The target is the HTH-type transcriptional regulator CymR.

Target sequence: MKLSTKSRYGLRLMLQLAINYSKGTLSLGDISKKEDISEKYLSQLVIPLKARGFIRSIRGSAGGYILGKVPSEITVKDIVEVFEGDLMPLECINNSSSCNRTNFCATRKIWTLLGNKISEVLNSLTLKDLVEMDGKSKEDFLDYMI

Starting binder: GEEERREVQALADKMREMFARPIESHTEEEFDSLLEAVNELLKKYPDNEELSAILKRIFKYDDEWQRVIAALNQ

This is the structural model for those sequences.
């Protein structure tokens, strides 16, 4: 399974805000430079995230964006679902008659089980967990530079 | 410049060809491919208003596509 670009970029946006949590605001320009995603793309991702209360905008010369909730209260599943909807749509979406066939319907249970497992994993990870993982990755990278 | 116009036109044509097909015929990969291509051109031409408009149209169409797919799964 492949997460969409919107989901991947949305997670990277949220990670930057989580890293900066309680340290002030980040502009889309700041995030764009850090994540190599165009500001225009980021501005589109912000719309649904803000509507769901995951981020807030701050006005003024020191303006930008901050998380709307504590990083430990936002799961990876929360962010992915903003952009993907249900994580594993049924394989029979494009052909309803195929969904009724014995062999095709029997294998649908595999996709349902897989979807449930993916959902469980993503729901077990928070933005706080991702910040900790990011910190460890940077620490490991510095060890290689020696 | 002329290269910018050609690249933007090629992307607009690609979007137009996709949107001419029935909305329920699309795949996540098709939207992903277009969105990635738009983002790459926006990194190259950040002030291009046609690219910004194309991006907004793809996001809106993707939202509509997701609603259609959800309704079919009811």
């Amino acid at each position: 399974m492949k997460l969409s670009t919107k989901s991947r970029y949305g997670l990277r946006l949220m990670l930057q805000l989580a890293i900066n949590y309680s340290k002030g605001t980040l502009s889309l320009g700041d995030i764009s430079k850090k994540e190599d995603i165009s500001e225009k793309y980021l501005s589109q991702l912000v719309i649904p995230l803000k509507a769901r209360g995951f981020i807030r905008s701050i006005r003024g010369s020191a303006g930008g964006y901050i998380l709307g909730k504590v990083p430990s209260e936002i799961t990876v599943k929360d962010i992915v679902e903003v952009f993907e909807g249900d994580l594993m749509p049924l394989e029979c979406i494009n052909n309803s008659s195929s969904c009724n066939r014995t062999n095709f319907c029997a294998t649908r249970k595999i996709w349902t089980l897989l979807g449930n497992k993916i959902s469980e994993v993503l729901n077990s990870l928070t933005l706080k967990d991702l910040v900790e993982m990011d910190g460890k990755s940077k620490e490991d990278f510095l060890d290689y530079m020696i | 410049g002329e290269e910018e116009r050609r690249e933007v036109q090629a992307l607009a044509d690609k979007m137009r060809e996709m949107f001419a097909r029935p909305i329920e015929s699309h795949t996540e990969e098709e939207f992903d491919s277009l969105l990635e291509a738009v983002n790459e051109l926006l990194k190259k031409y950040p002030d291009n208003e046609e690219l910004s408009a194309i991006l907004k149209r793809i996001f809106k169409y993707d939202d509509e596509w997701q609603r259609v797919i959800a309704a079919l799964n009811q």

All structures and binding effects described here were predicted by computer, and none should be taken as an experimental result.

## Mutant 1: L35P

One would expect the L35P mutant to bind far more weakly than its parent, the starting design. L35, in the binder's second helix, had packed against target K6 and Y41, and the mutant gave no reliable binding pose. Proline lacks the backbone NH that a helix needs, so it probably distorted this part of the binding face.

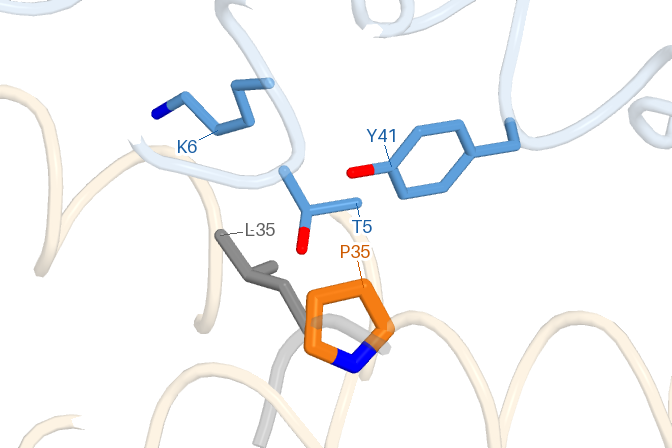
L35P, with the old side chain in gray, the new one in orange and target T5, K6 and Y41 in blue. In every panel, a dashed line is a polar contact in that particular model; the text follows the consensus of the predictions, so the two can differ.

## Mutant 2: K43R

The predicted outcome of K43R was a loss of binding. K43, also in helix 2, had rested against target D36 and S38 and formed a salt bridge with D36. Arginine kept all of that and added a hydrogen bond to the D36 backbone, while binder D63 gained a salt bridge to target K6. These contacts did not explain the loss.

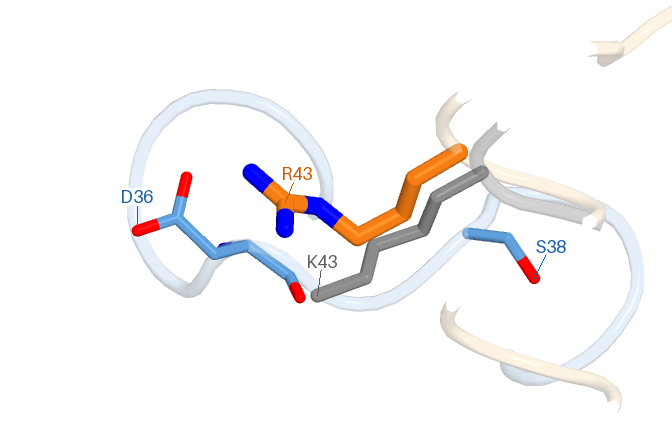
K43R beside target D36 and S38.

## Mutant 3: S52D

The binder bearing S52D was predicted to engage the target more tightly than the parent did. In helix 3, the serine had hydrogen-bonded to target K40, whereas the aspartate simply lay against it. No salt bridge appeared, but a negative charge near that lysine may still have helped. S52D was carried into the new parent.

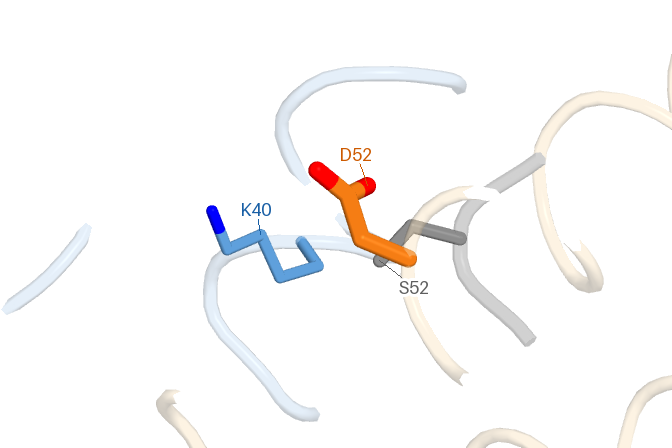
S52D next to target K40.

## Mutant 4: D32E

With D32E, the predicted affinity fell sharply. D32, in helix 2, had sat against target S4 and T5 and hydrogen-bonded to the T5 backbone. Glutamate kept these contacts and added another hydrogen bond to T5, but binder E36 stopped packing on that threonine. The longer side chain may have fitted poorly, though the contacts hardly accounted for so large a drop.

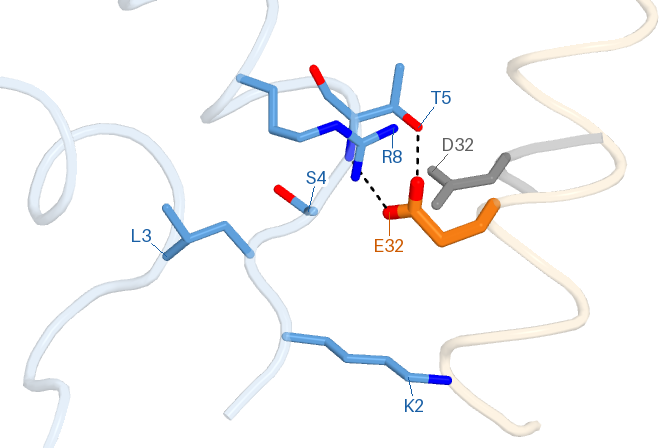
D32E with target K2, L3, S4, T5 and R8.

## Mutant 5: E36I

One would expect the E36I mutant to bind about as tightly as the parent. Binder E36, in helix 2, had packed on and hydrogen-bonded to target T5 and made a salt bridge with R8. Isoleucine kept only the packing, which suggested that the polar contacts added little overall, as often happens when water competes for them. The swap was not kept.

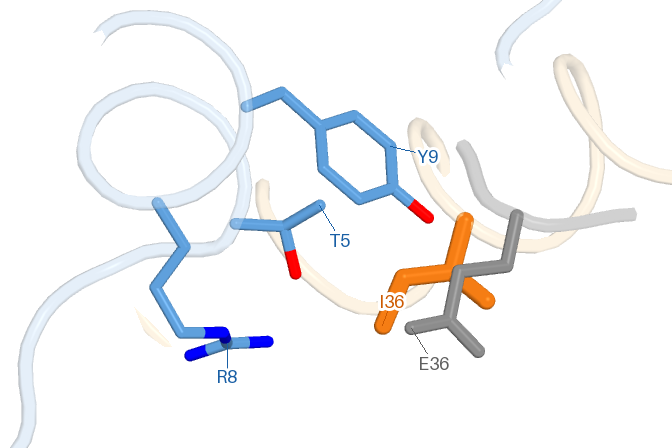
E36I near target T5, R8 and Y9.

## Mutant 6: D32Q

The computed outcome of D32Q was a large loss of binding. The aspartate had fitted against target S4 and T5, but with glutamine the complex could not be modelled with confidence. Glutamine is about as long as glutamate and uncharged. Since both fared badly, the extra length looked like the shared problem.

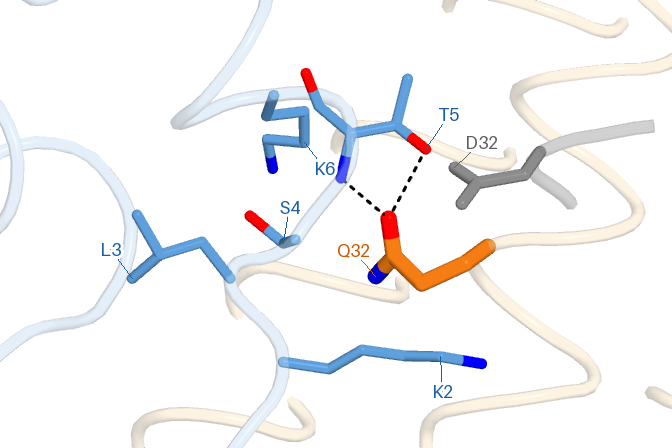
D32Q with target K2, L3, S4, T5 and K6.

## Mutant 7: E29W and D32S

The binder bearing E29W and D32S was predicted to hold the target less tightly than the parent did. Position 29 in helix 2 had made no lasting contact, and tryptophan there reached target K2. S32 kept the hydrogen bond to the T5 backbone but lost the packing on S4 and T5, and binder E36 lost its hydrogen bond to T5. Serine may have been too small, although the effects of the two swaps could not be separated.

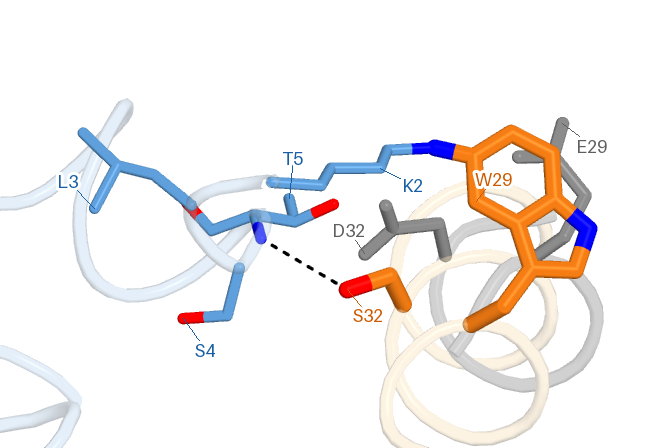
D32S and E29W alongside target K2, L3, S4 and T5.

## Mutant 8: K43N and L55W

With K43N and L55W, the modelled affinity dropped steeply, and no dependable pose emerged. In the parent, K43 had paired with target D36, and L55 in helix 3 had packed against target K40, Y41 and Q44. Asparagine cannot form a salt bridge, and tryptophan may have been too bulky for the leucine's place. Either swap, or both, could have been responsible.

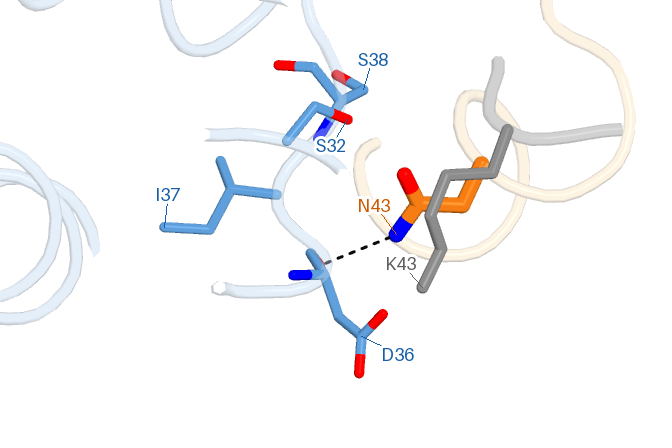
K43N with target S32, D36, I37 and S38.

## Mutant 9: E28H and N39D

One would expect the mutant with E28H and N39D to bind more tightly than the parent. Both positions are in helix 2. E28 had sat close to the like-charged target E84, whereas histidine only grazed it. D39 kept the asparagine's hydrogen bonds to target S38 and its backbone, along with the packing on Y41. Relief of repulsion at 28 and a stronger, charged hydrogen-bond acceptor at 39 were both plausible causes. The two swaps were carried forward together.

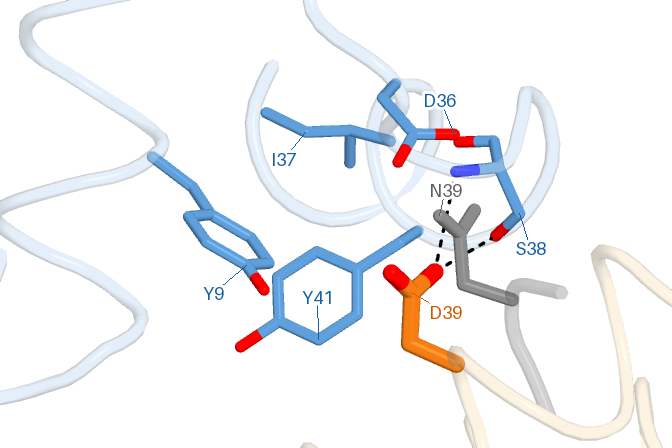
N39D among target Y9, D36, I37, S38 and Y41.

## Mutant 10: L35H

The predicted outcome of L35H was a gain in binding. Histidine preserved the leucine's packing on target K6 and Y41, extended it to T5 and hydrogen-bonded to Y41. Binder D39 also came to rest on target I37, although binder D63 lost a salt bridge to K6. A ring that can both pack and hydrogen-bond probably suited this partly polar patch better than leucine did. This mutant became the parent.

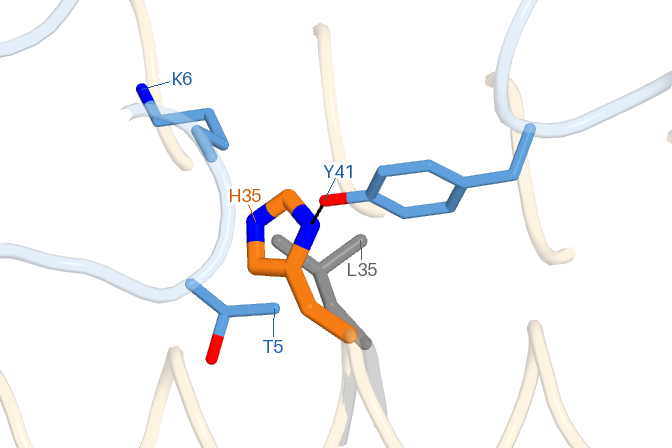
L35H against target T5, K6 and Y41.

## Mutant 11: L55F and Q66M

The binder bearing L55F and Q66M was predicted to engage the target less tightly than the parent did. F55 touched the same target residues as leucine had: K40, Y41 and Q44. In helix 3, M66 traded the glutamine's hydrogen bond to the target F83 backbone for packing on E84.

Helix 2 changed its contacts too. Binder D32 gained salt bridges to target K2 and R8, but binder D32 and E36 both lost packing on T5, and binder E40 came near the like-charged target D36. The larger ring may have nudged the binder out of position, though neither swap was tested alone.

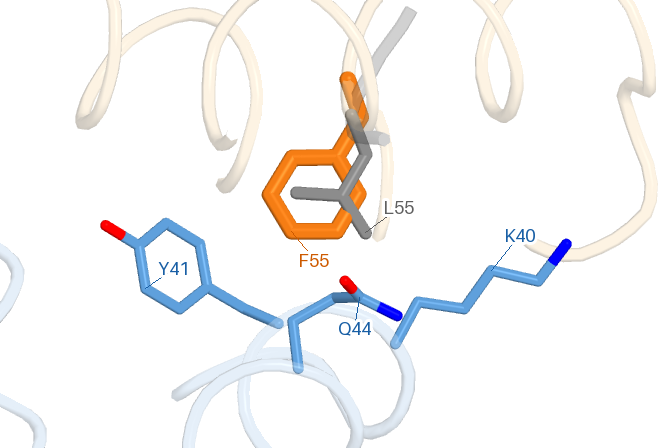
L55F with target K40, Y41 and Q44.

## Mutant 12: K43E

With K43E, the predicted affinity plunged, and no convincing pose was found. The lysine had lain along target D36, I37 and S38, making a salt bridge with D36 and a hydrogen bond to its backbone. Glutamate could supply neither and would probably have repelled that aspartate.

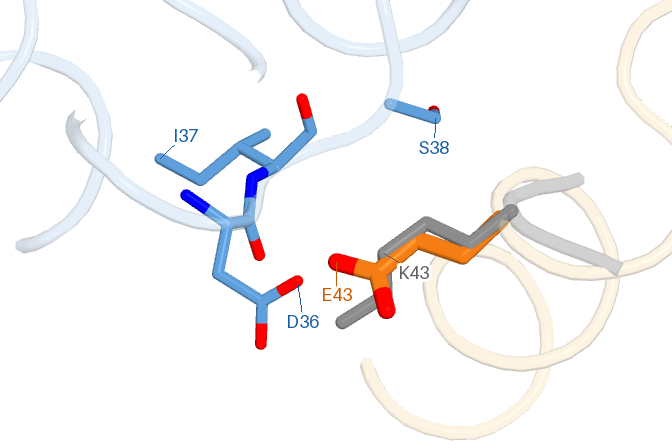
K43E laid onto the parent's pose, with target D36, I37 and S38.

## Mutant 13: D62S and Q66M

One would expect the mutant with D62S and Q66M to bind about as well as the parent. D62, in helix 3, had packed on target K6 and formed a salt bridge with it, while serine made only faint contact. However, neighboring binder D63 picked up a salt bridge to K6, which may have compensated. M66 again exchanged the hydrogen bond to target F83 for packing on E84. Neither swap was kept.

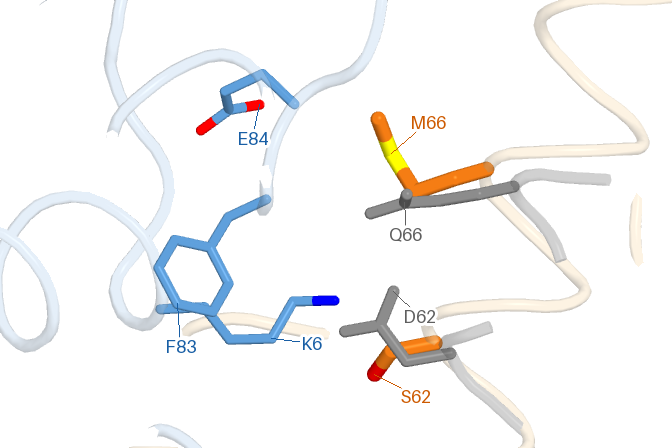
Q66M and D62S with target K6, F83 and E84.

## Mutant 14: H35L and K60A

The modelled outcome of H35L with K60A was weaker binding. Restoring leucine removed the hydrogen bond to target Y41 and the packing on T5, and binder D39 lost touch with target I37. Position 60, in helix 3, had no steady target contact as either lysine or alanine. The reversion was the likelier cause, since L35H alone had improved predicted binding.

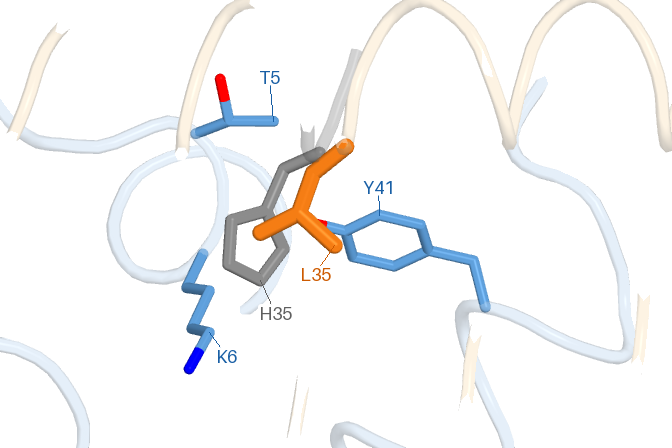
H35L beside target T5, K6 and Y41.

## Mutant 15: E36D

The binder bearing E36D was predicted to engage the target about as tightly as the parent did. The shorter acid kept a hydrogen bond to target T5 but lost the packing there and the salt bridge to R8. Binder D32 also gave up some contact with T5. As with isoleucine, the bridge to R8 seemed dispensable. The parent retained E36.

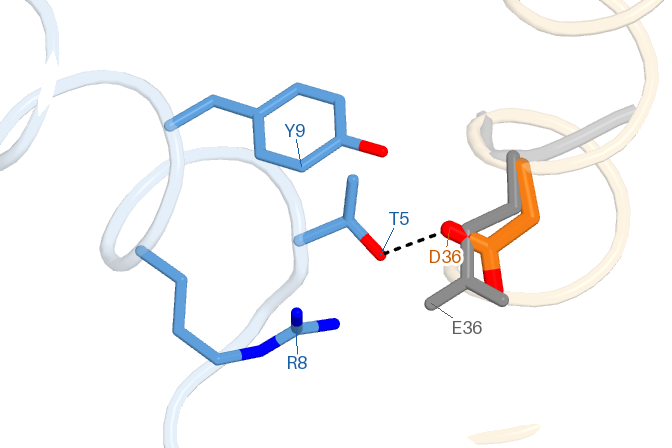
E36D near target T5, R8 and Y9.

## Mutant 16: H35L and D62E

With H35L and D62E, the computed affinity fell. E62 kept the aspartate's packing and salt bridge with target K6, and binder D63 also paired with that lysine. L35 once more lacked the histidine's contact with target T5 and its hydrogen bond to Y41. Losing histidine was again the likely reason, though a contribution from D62E could not be excluded.

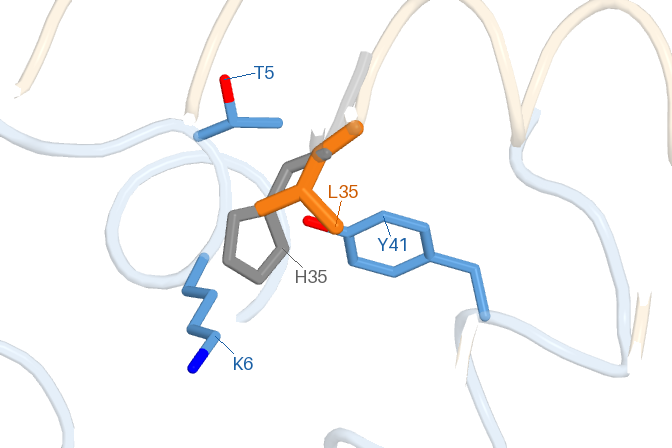
H35L with target T5, K6 and Y41.

## Mutant 17: Q66M and L72Q

One would expect the mutant with Q66M and L72Q to bind much as the parent did. M66 packed on target E84 instead of hydrogen-bonding to the F83 backbone, and binder D32 lost a hydrogen bond to target T5. Position 72, near the end of helix 3, made no lasting contact before or after. Neither swap was kept. Methionine at 66 had now appeared in two neutral mutants, which pointed toward L55F as the liability in mutant 11.

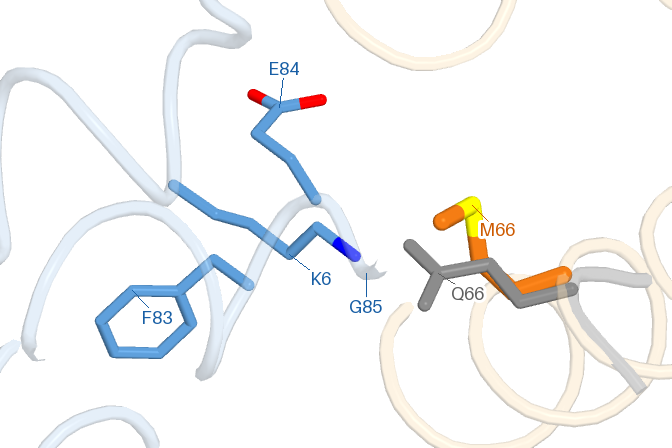
Q66M with target K6, F83, E84 and G85.

## The final design and what the predictions favor

The best design was mutant 10, which carried E28H, L35H, N39D and S52D. It had a confidently modelled interface and was predicted to bind far more tightly than the starting binder.

Final binder: GEEERREVQALADKMREMFARPIESHTHEEFDSLHEAVDELLKKYPDNEELDAILKRIFKYDDEWQRVIAALNQ

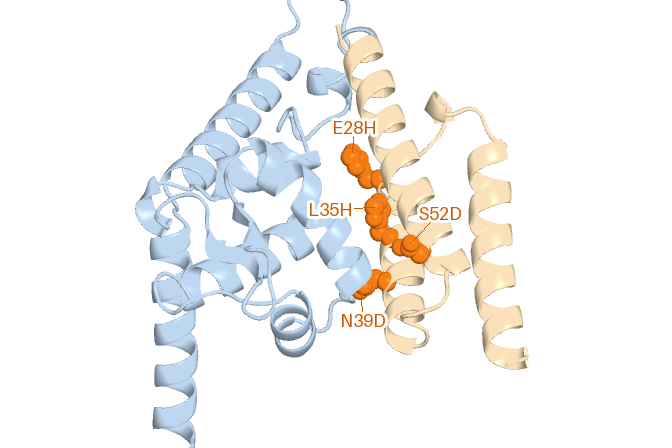
The final complex, with the target in pale blue, the binder in pale orange and side chains that differ from the start as orange spheres.

On binder helix 2, the predictions favored a short aspartate at 32 against target S4 and T5, a histidine at 35 that packed on and hydrogen-bonded to target Y41, and a lysine at 43 opposite target D36. Aspartate at 39, bonding to target S38, was favored together with histidine in place of the acid at 28, near target E84.

On helix 3, they favored aspartate at 52 near target K40 and leucine at 55 against K40, Y41 and Q44. Binder L42 and F59 supplied further hydrophobic packing but were never varied. Binder positions 36, 62 and 66 looked tolerant, although an acid at 62 or 63 may be worth keeping for target K6.

The predictions argued against proline at 35, longer side chains at 32, and glutamate or even arginine at 43. Aromatic residues at 55 also looked unfavorable, though they were only tried alongside other swaps.